# Notebook: an antibody Fv against the sulfur carrier ThiS

The target is ThiS, the thiamine biosynthesis protein from Anaerococcus, a small protein that carries sulfur on its C-terminal glycine.

Target, ThiS: MVLINGKEVKIKNEISLYEFLKENKFDPHFVAVEVNQELVKRENFKNFLVKDGYKVEVFSFVGGG

Starting binder, HC and LC: VH: QVQLVQSGAEVKKPGSSVKVSCKASGGSSSLPGASWVRQAPGQGLEWMGWIVPKFGMDNYAQKFQGRVIITADESSNTAYMELNSLKSEDTAVYYCAKVFLATKLGGGKYLFIIPEIWGQGTMVTVSS VL: DIVLTQTPLSLPVSLGDQASISCRSSQSLLNSLGEYNLHWYLQKPGQSPKLLIYKASNRASGVPDRFSGSGSGTDFTLKISRVEAEDLGVYFCSQNLVRYGTTFGAGTKLELK

The structures here are computed, and so are the binding outcomes: they reflect predicted interface quality, with no experiment behind them. Residues are numbered sequentially along each chain.

## The site

The binder faces a greasy strand surface on ThiS, including Val31, Ala32, Phe59 and Phe61, and the flexible tail from Val62 to Gly65. In the starting design, HC Trp50, Phe55 and Met57 (CDR-H2) cover the strands. HC Lys109 (CDR-H3) forms a salt bridge with target Glu57, while its neighbors pair backbone to backbone with Ser60, Val62 and Gly63. On LC, Val98 (CDR-L3) sits against Phe30, Phe61, Val62 and Gly63, and Arg99 forms a salt bridge with target Asp27. This design is the first current lead.

## Trial 1: HC Y110S and HC F112N

Both substitutions fall in CDR-H3. Tyr110 lies against target Ser60 and Val62, and Phe112 against Val62 and Gly63.

Where Y110S and F112N are made, this binder's affinity is predicted to slip a long way, and the starting design remains the current lead. The model gives no trustworthy placement for the mutant, so no new contacts can be read. A likely reason is that two small polar side chains replace two large aromatic ones beside the greasy Val62.

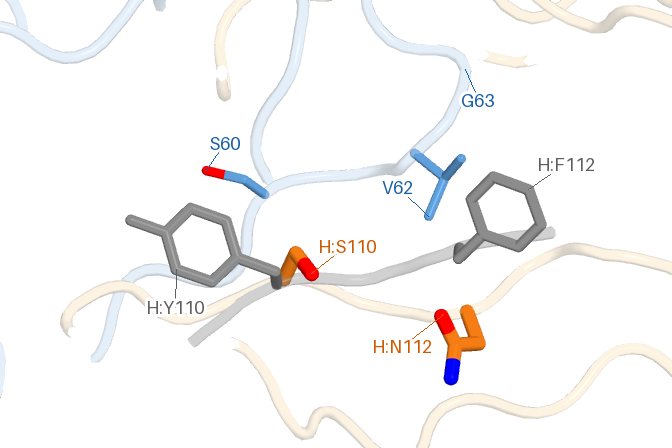
Close-up of HC Y110S and F112N near target Ser60, Val62 and Gly63, with the old side chains in gray, the new ones in orange and the target's residues in blue. Throughout, dashed lines are the polar contacts of just the one model drawn; the text follows the consensus of the predictions, so the two can differ.

## Trial 2: HC K54R, HC F112Y, LC S32F and LC N96D

HC Lys54 (CDR-H2) only grazes target Leu39, and LC Ser32 (CDR-L1) only grazes Val62. HC Phe112 covers Val62 and Gly63. LC Asn96 (CDR-L3) rests on Gly63 and Gly64 and shares a backbone hydrogen bond with Gly64.

In the K54R, F112Y, S32F and N96D variant, recognition of the target is predicted to improve over the running best, and this mutant becomes the current lead. Arg54 now forms a salt bridge with target Glu34, Phe32 covers Val62, and Asp96 adds hydrogen bonds to the tail backbone. Tyr112 keeps Val62 but leaves Gly63. The new charge pair and the added aromatic surface plausibly help, though the four changes are not separated.

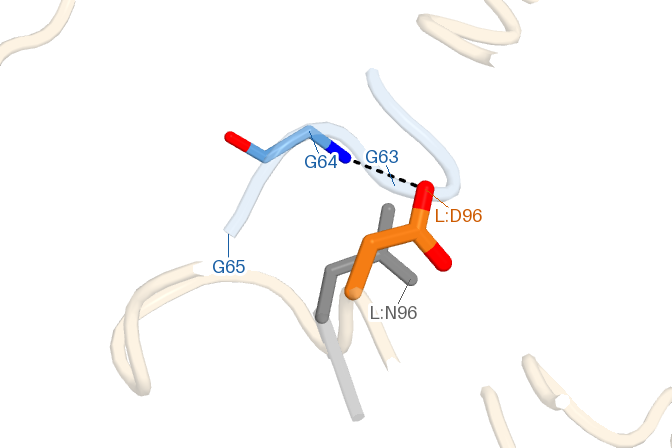
Close-up of LC N96D beside target Gly63, Gly64 and Gly65.

## Trial 3: HC F55M, HC Y110L, HC I113Q and LC R99S

HC Phe55 packs against target Ala32 and Phe59, Tyr110 against Ser60 and Val62, and Ile113 against Phe61, Gly63 and Gly64. LC Arg99 lies on Phe30 and pairs through its backbone with Gly65.

It is F55M, Y110L, I113Q and R99S whose consequences for binding are reported here: predicted binding worsens severely, and the current lead stands. No reliable pose emerges, so the new contacts are unknown. The set removes two aromatic rings and puts a polar glutamine where Ile113 met a greasy surface, which may be too much at once.

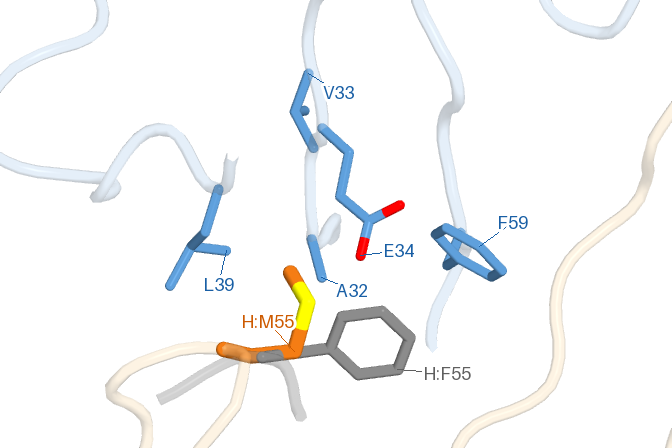
Close-up of HC F55M, the variant laid onto the earlier design's pose, with target Ala32, Val33, Glu34, Leu39 and Phe59.

## Trial 4: HC L111I and LC R99Y

HC Leu111 packs against target Phe59 and Phe61 while its backbone pairs with Ser60 and Val62. LC Arg99 lies on Phe30 and pairs with Gly65 through its backbone.

Where L111I and R99Y are made, this binder's predicted affinity is preserved, and the current lead is kept unchanged. Ile111 reproduces every contact of Leu111. Tyr99 stays on Phe30, keeps the Gly65 pairing and adds a hydrogen bond to Asp27. Both replacements appear to suit their places: one aliphatic side chain follows another, and an aromatic ring meets Phe30.

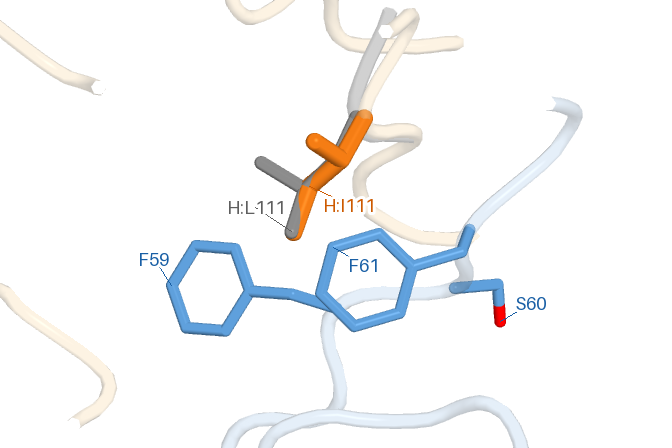
Close-up of HC L111I beside target Phe59, Ser60 and Phe61.

## Trial 5: HC W50T, LC F32W and LC R99Q

HC Trp50 packs against target Phe61 and Gly64, and its side chain hydrogen-bonds to the backbone of Gly64. LC Phe32 covers Val62. LC Arg99 lies on Phe30 and pairs with Gly65.

In the W50T, F32W and R99Q variant, recognition of the target is predicted to be poorer than in the running best, so the current lead stays. Thr50 hardly reaches Gly64, Trp32 moves to Ser60, and Gln99 keeps Phe30 but loses Gly65. LC Val98 also loses Val62 and Gly63. Threonine is probably too small to replace the tryptophan's broad surface, though the other two changes may contribute.

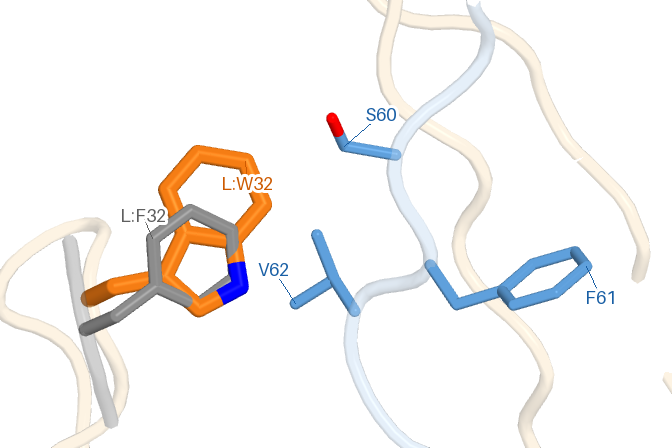
Close-up of LC F32W with target Ser60, Phe61 and Val62.

## Trial 6: HC F55L, HC L111F, LC L33Y and LC V98I

HC Phe55 packs against target Ala32 and Phe59, and Leu111 against Phe59 and Phe61. LC Leu33 (CDR-L1) touches Val62, and Val98 touches Phe30, Phe61, Val62 and Gly63.

It is F55L, L111F, L33Y and V98I whose consequences for binding are reported here: predicted binding worsens severely, and the current lead is retained. Phe111 and Tyr33 keep the old contacts, but Leu55 trades Phe59 for Phe61, and Ile98 trades Val62 for Gly64. HC Asn59 loses its hydrogen bonds to the tail, and LC Phe32 loses Val62. Three of the new side chains are larger, so crowding is a possible cause, but the contacts do not settle it.

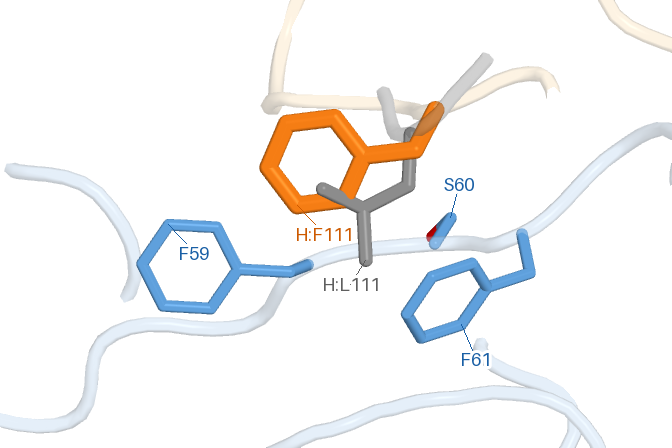
Close-up of HC L111F beside target Phe59, Ser60 and Phe61.

## Trial 7: HC V52I and HC L111I

HC Val52 (CDR-H2) has no steady contact with the target. HC Leu111 packs against target Phe59 and Phe61 and pairs with Ser60 and Val62.

Where V52I and L111I are made, this binder's affinity is predicted to climb, and the mutant becomes the current lead. Ile52 now grazes Phe61, while Ile111 keeps the contacts of Leu111. A little more greasy surface near Phe61 may help, but the contacts explain only part of the gain.

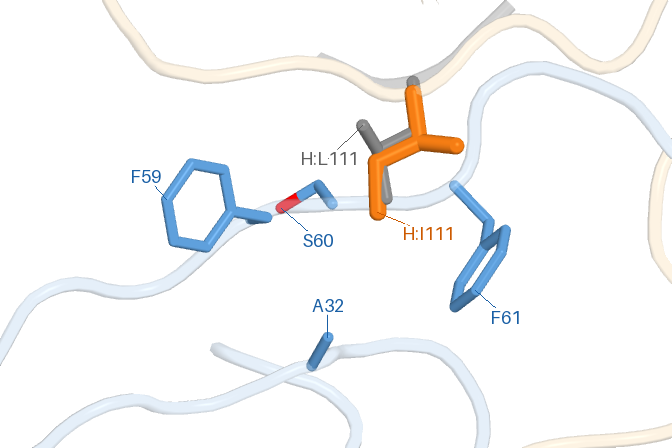
Close-up of HC L111I with target Ala32, Phe59, Ser60 and Phe61.

## Trial 8: HC R54F, HC M57W, LC N31W and LC D96N

HC Arg54 forms the salt bridge with target Glu34, and Met57 packs against Ala32 and Phe61. LC Asn31 touches Val62, and Asp96 holds Gly63, Gly64 and Gly65 by packing and hydrogen bonds.

In the R54F, M57W, N31W and D96N variant, recognition of the target is predicted to be far poorer than in the running best, and the current lead stays. The modelled pose is too uncertain to give new contacts. Phenylalanine cannot supply the positive charge that Arg54 offers Glu34, which is one likely cost among four changes.

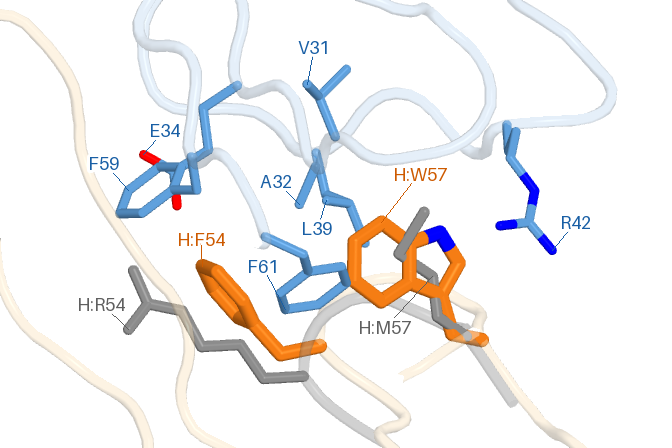
Close-up of HC R54F and M57W with target Val31, Ala32, Glu34, Leu39, Arg42, Phe59 and Phe61.

## Trial 9: HC F55Q and LC F32Y

HC Phe55 packs against target Ala32, Leu39 and Phe59. LC Phe32 packs against Val62.

It is F55Q and F32Y whose consequences for binding are reported here: predicted binding worsens severely, and the current lead holds its place. Gln55 keeps only Ala32. Tyr32 actually gains, touching Phe61 and Val62 and hydrogen-bonding to the backbone of Phe61. The likelier cost is therefore the polar glutamine in a greasy pocket, although the pair is not tested separately.

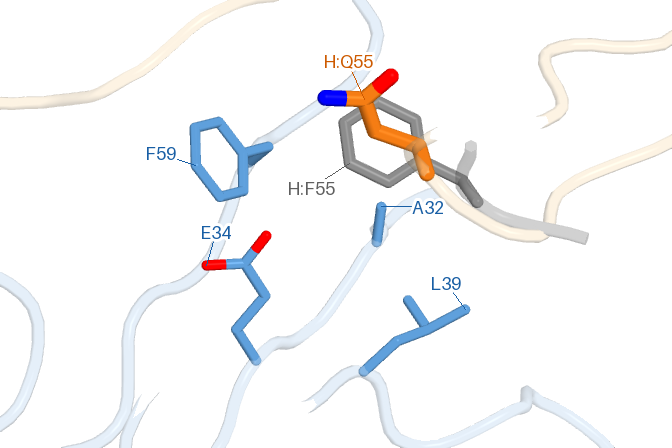
Close-up of HC F55Q with target Ala32, Glu34, Leu39 and Phe59.

## Trial 10: HC F55N, HC I111T, LC E35D and LC Y100V

HC Phe55 packs against target Ala32, Leu39 and Phe59, and Ile111 against Phe59 and Phe61 with backbone pairing to Ser60 and Val62. LC Glu35 and Tyr100 merely brush Val62 and Gly65.

Where F55N, I111T, E35D and Y100V are made, this binder's affinity is predicted to slip a long way, and the current lead remains. No dependable pose is available. Asparagine and threonine both put polar groups against the greasy strands, a plausible reason for the loss.

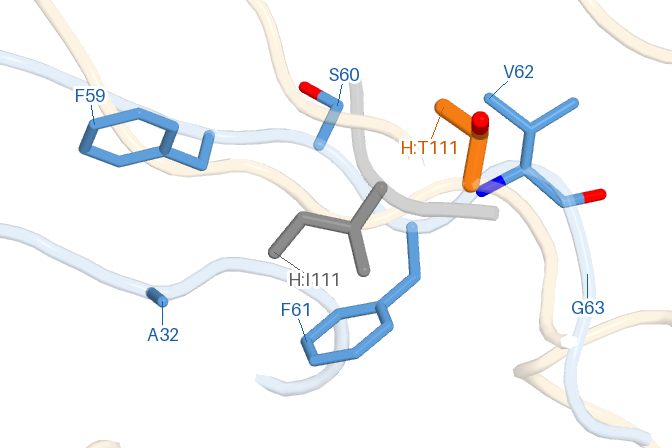
Close-up of HC I111T, the variant laid onto the earlier design's pose, with target Ala32, Phe59, Ser60, Phe61, Val62 and Gly63.

## Trial 11: HC F55Y, HC N59D, LC D96N and LC R99M

HC Phe55 packs against target Ala32, Leu39 and Phe59, and the side chain of Asn59 hydrogen-bonds to the backbone of Gly64 and Gly65. LC Asp96 grips the same glycines. LC Arg99 forms a salt bridge with Asp27, lies on Phe30 and pairs with Gly65.

In the F55Y, N59D, D96N and R99M variant, recognition of the target is predicted to be far poorer than in the running best, and the current lead is unchanged. Tyr55 keeps only Ala32, Asp59 has no steady contact, Asn96 loses Gly65, and Met99 keeps only Phe30. HC Ile113 gains backbone pairing with the tail, but Trp50 loses its hydrogen bond there. The combined loss of greasy, polar and charged contacts probably outweighs that gain.

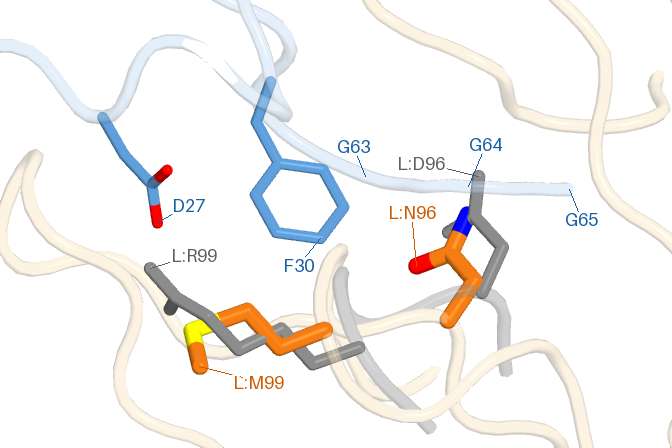
Close-up of LC D96N and R99M with target Asp27, Phe30, Gly63, Gly64 and Gly65.

## Trial 12: HC Y110H and LC V98H

HC Tyr110 packs against target Ser60 and Val62. LC Val98 packs against Phe30, Val62 and Gly63.

It is Y110H and V98H whose consequences for binding are reported here: predicted binding worsens, and the current lead stands. His110 keeps Val62 but loses Ser60, and His98 keeps only Phe30. Histidine is more polar than valine, which may suit the greasy surface around LC 98 poorly.

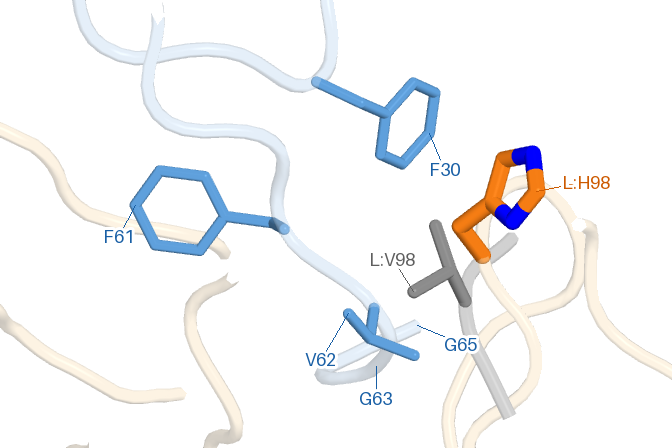
Close-up of LC V98H with target Phe30, Phe61, Val62, Gly63 and Gly65.

## Trial 13: HC N59Y, LC L33M, LC D96Q and LC L97Y

HC Asn59 hydrogen-bonds to the backbone of target Gly64 and Gly65, and LC Asp96 holds all three tail glycines. LC Leu33 packs against Val62, while Leu97 (CDR-L3) grazes Gly65.

Where N59Y, L33M, D96Q and L97Y are made, this binder's predicted affinity is preserved, and the current lead is not replaced. The pose shifts. Tyr59 and Met33 lose steady contact, and Gln96 hardly touches the tail, but Tyr97 reaches Phe30, HC Phe55 meets Glu34, and HC Lys109 packs against Asn5 and Glu57. The new contacts may compensate for the weaker hold on the tail.

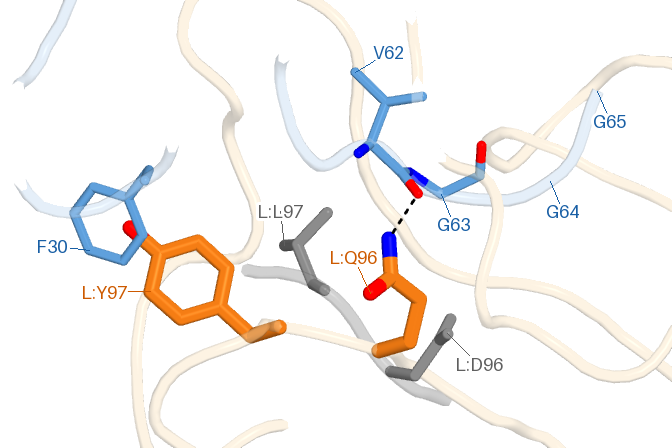
Close-up of LC D96Q and L97Y with target Phe30, Val62, Gly63, Gly64 and Gly65.

## Trial 14: HC A102I, HC K104E and LC R99Y

HC Ala102 and Lys104, both in CDR-H3, have no steady contact with the target. LC Arg99 forms a salt bridge with target Asp27, lies on Phe30 and pairs with Gly65.

In the A102I, K104E and R99Y variant, recognition of the target is predicted to improve over the running best, and this mutant becomes the current lead. Ile102 now packs against Phe59, and Tyr99 stays on Phe30 without the salt bridge or the Gly65 pairing. Glu104 still touches nothing steadily. The added greasy contact at Phe59 is a plausible benefit, but the contributions are not separated.

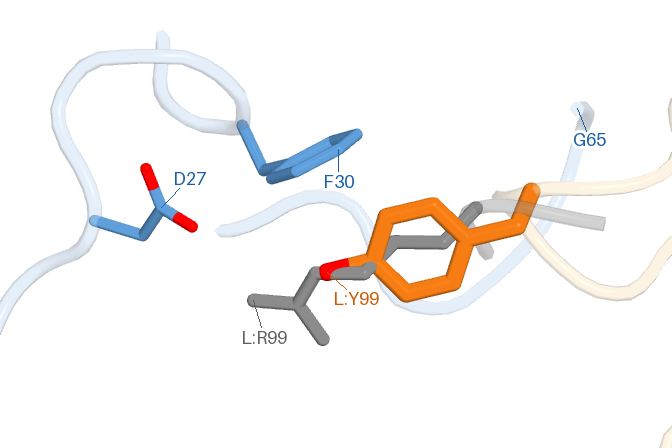
Close-up of LC R99Y with target Asp27, Phe30 and Gly65.

## Trial 15: LC L97F and LC Y100L

LC Leu97 grazes target Gly65, and Tyr100 has no steady contact.

It is L97F and Y100L whose consequences for binding are reported here: predicted binding holds, and the current lead stays as it is. Leu100 gains Phe30, Phe61 and Gly63, while Phe97 only grazes Gly63. In exchange, HC Met57 loses Ala32 and LC Tyr99 loses Phe30. Greasy contacts gained and lost seem roughly to cancel.

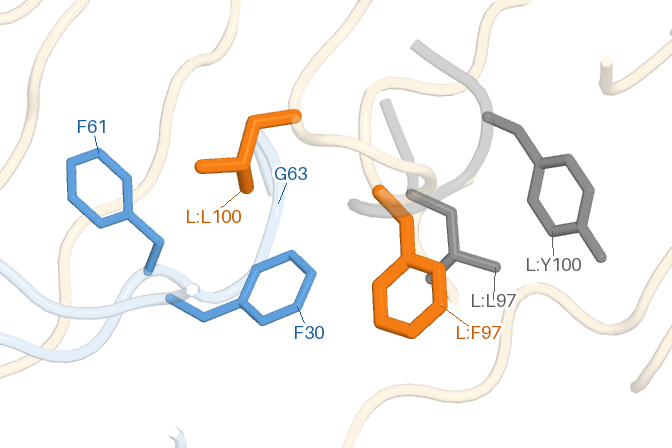
Close-up of LC L97F and Y100L with target Phe30, Phe61 and Gly63.

## Trial 16: HC R54I, HC G107E, LC D96E and LC V98I

HC Arg54 forms the salt bridge with target Glu34, and Gly107 (CDR-H3) grazes Asn5. LC Asp96 packs on Gly63 and pairs with Gly64, while Val98 touches Phe30, Val62 and Gly63.

Where R54I, G107E, D96E and V98I are made, this binder's affinity is predicted to slip a long way, and the current lead is kept. Ile54 has no steady contact, Glu107 still only grazes Asn5, Glu96 barely meets the tail, and Ile98 leaves Val62 and Gly63 for Phe61. HC Ile52, HC Met57 and LC Asn37 lose contacts too. Losing the charge partner of Glu34 is a likely contributor.

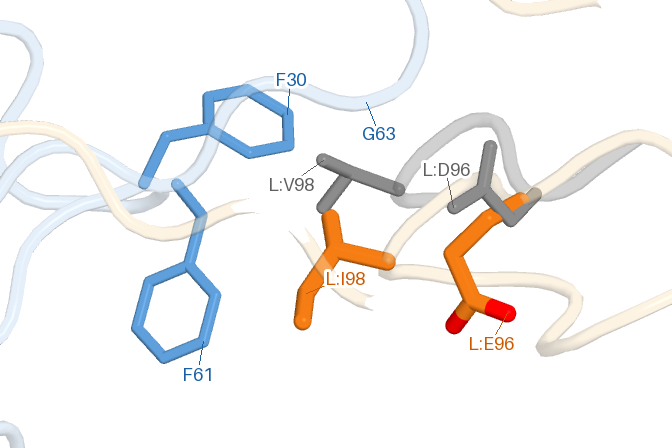
Close-up of LC D96E and V98I, the old binder laid onto the new pose, with target Phe30, Phe61 and Gly63.

## The final design

The best design is the A102I, K104E and R99Y mutant of Trial 14. It is predicted to bind far better than the start. It carries V52I, K54R, A102I, K104E, L111I and F112Y on HC, and S32F, N96D and R99Y on LC.

Final binder, HC and LC: VH: QVQLVQSGAEVKKPGSSVKVSCKASGGSSSLPGASWVRQAPGQGLEWMGWIIPRFGMDNYAQKFQGRVIITADESSNTAYMELNSLKSEDTAVYYCAKVFLITELGGGKYIYIIPEIWGQGTMVTVSS VL: DIVLTQTPLSLPVSLGDQASISCRSSQSLLNFLGEYNLHWYLQKPGQSPKLLIYKASNRASGVPDRFSGSGSGTDFTLKISRVEAEDLGVYFCSQDLVYYGTTFGAGTKLELK

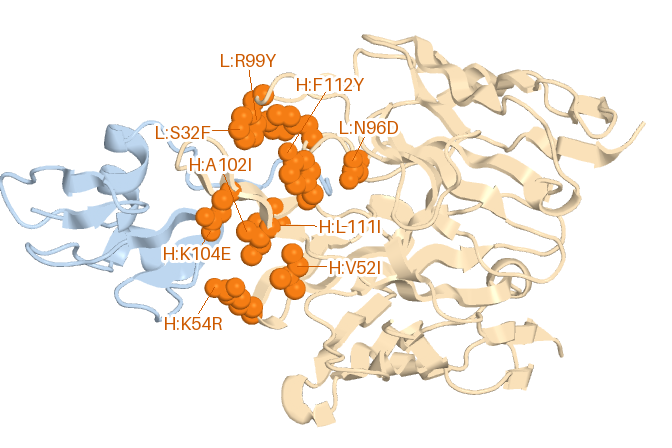
The whole final complex, with the target in pale blue, the binder in pale orange and the side chains that differ from the start as orange spheres.

## What this target wants from a binder

The predictions favor a greasy core against the ThiS strands. HC 55 appears to need phenylalanine, against Ala32, Leu39 and Phe59: Met, Leu, Gln, Asn and Tyr all occur in mutants that fall far behind, though never alone. HC 111 accepts Leu or Ile, whereas Phe and Thr appear only in losing combinations. HC Trp50 and Ile102 add surface on Phe61 and Phe59.

Charge matters at the edges. HC Arg54 answers target Glu34, and both mutants that replace it with a greasy residue fare much worse. HC Lys109 pairs with Glu57 throughout but is never substituted, so its importance is inferred.

Around Val62, aromatic residues at HC 110, HC 112 and LC 32 are favored, while small or polar replacements at HC 110 and 112 are best avoided. LC Val98 fits as it is; His and Ile there accompany losses. At LC 99, tyrosine serves well beside Phe30, while Ser, Gln and Met appear only in weaker mutants.

The glycine tail favors hydrogen-bonding partners such as HC Asn59 and LC Asp96. That lesson is softer, because one mutant that changes both holds its predicted binding by shifting its pose. Since most substitutions arrive together, these are preferences to test one at a time, not settled rules.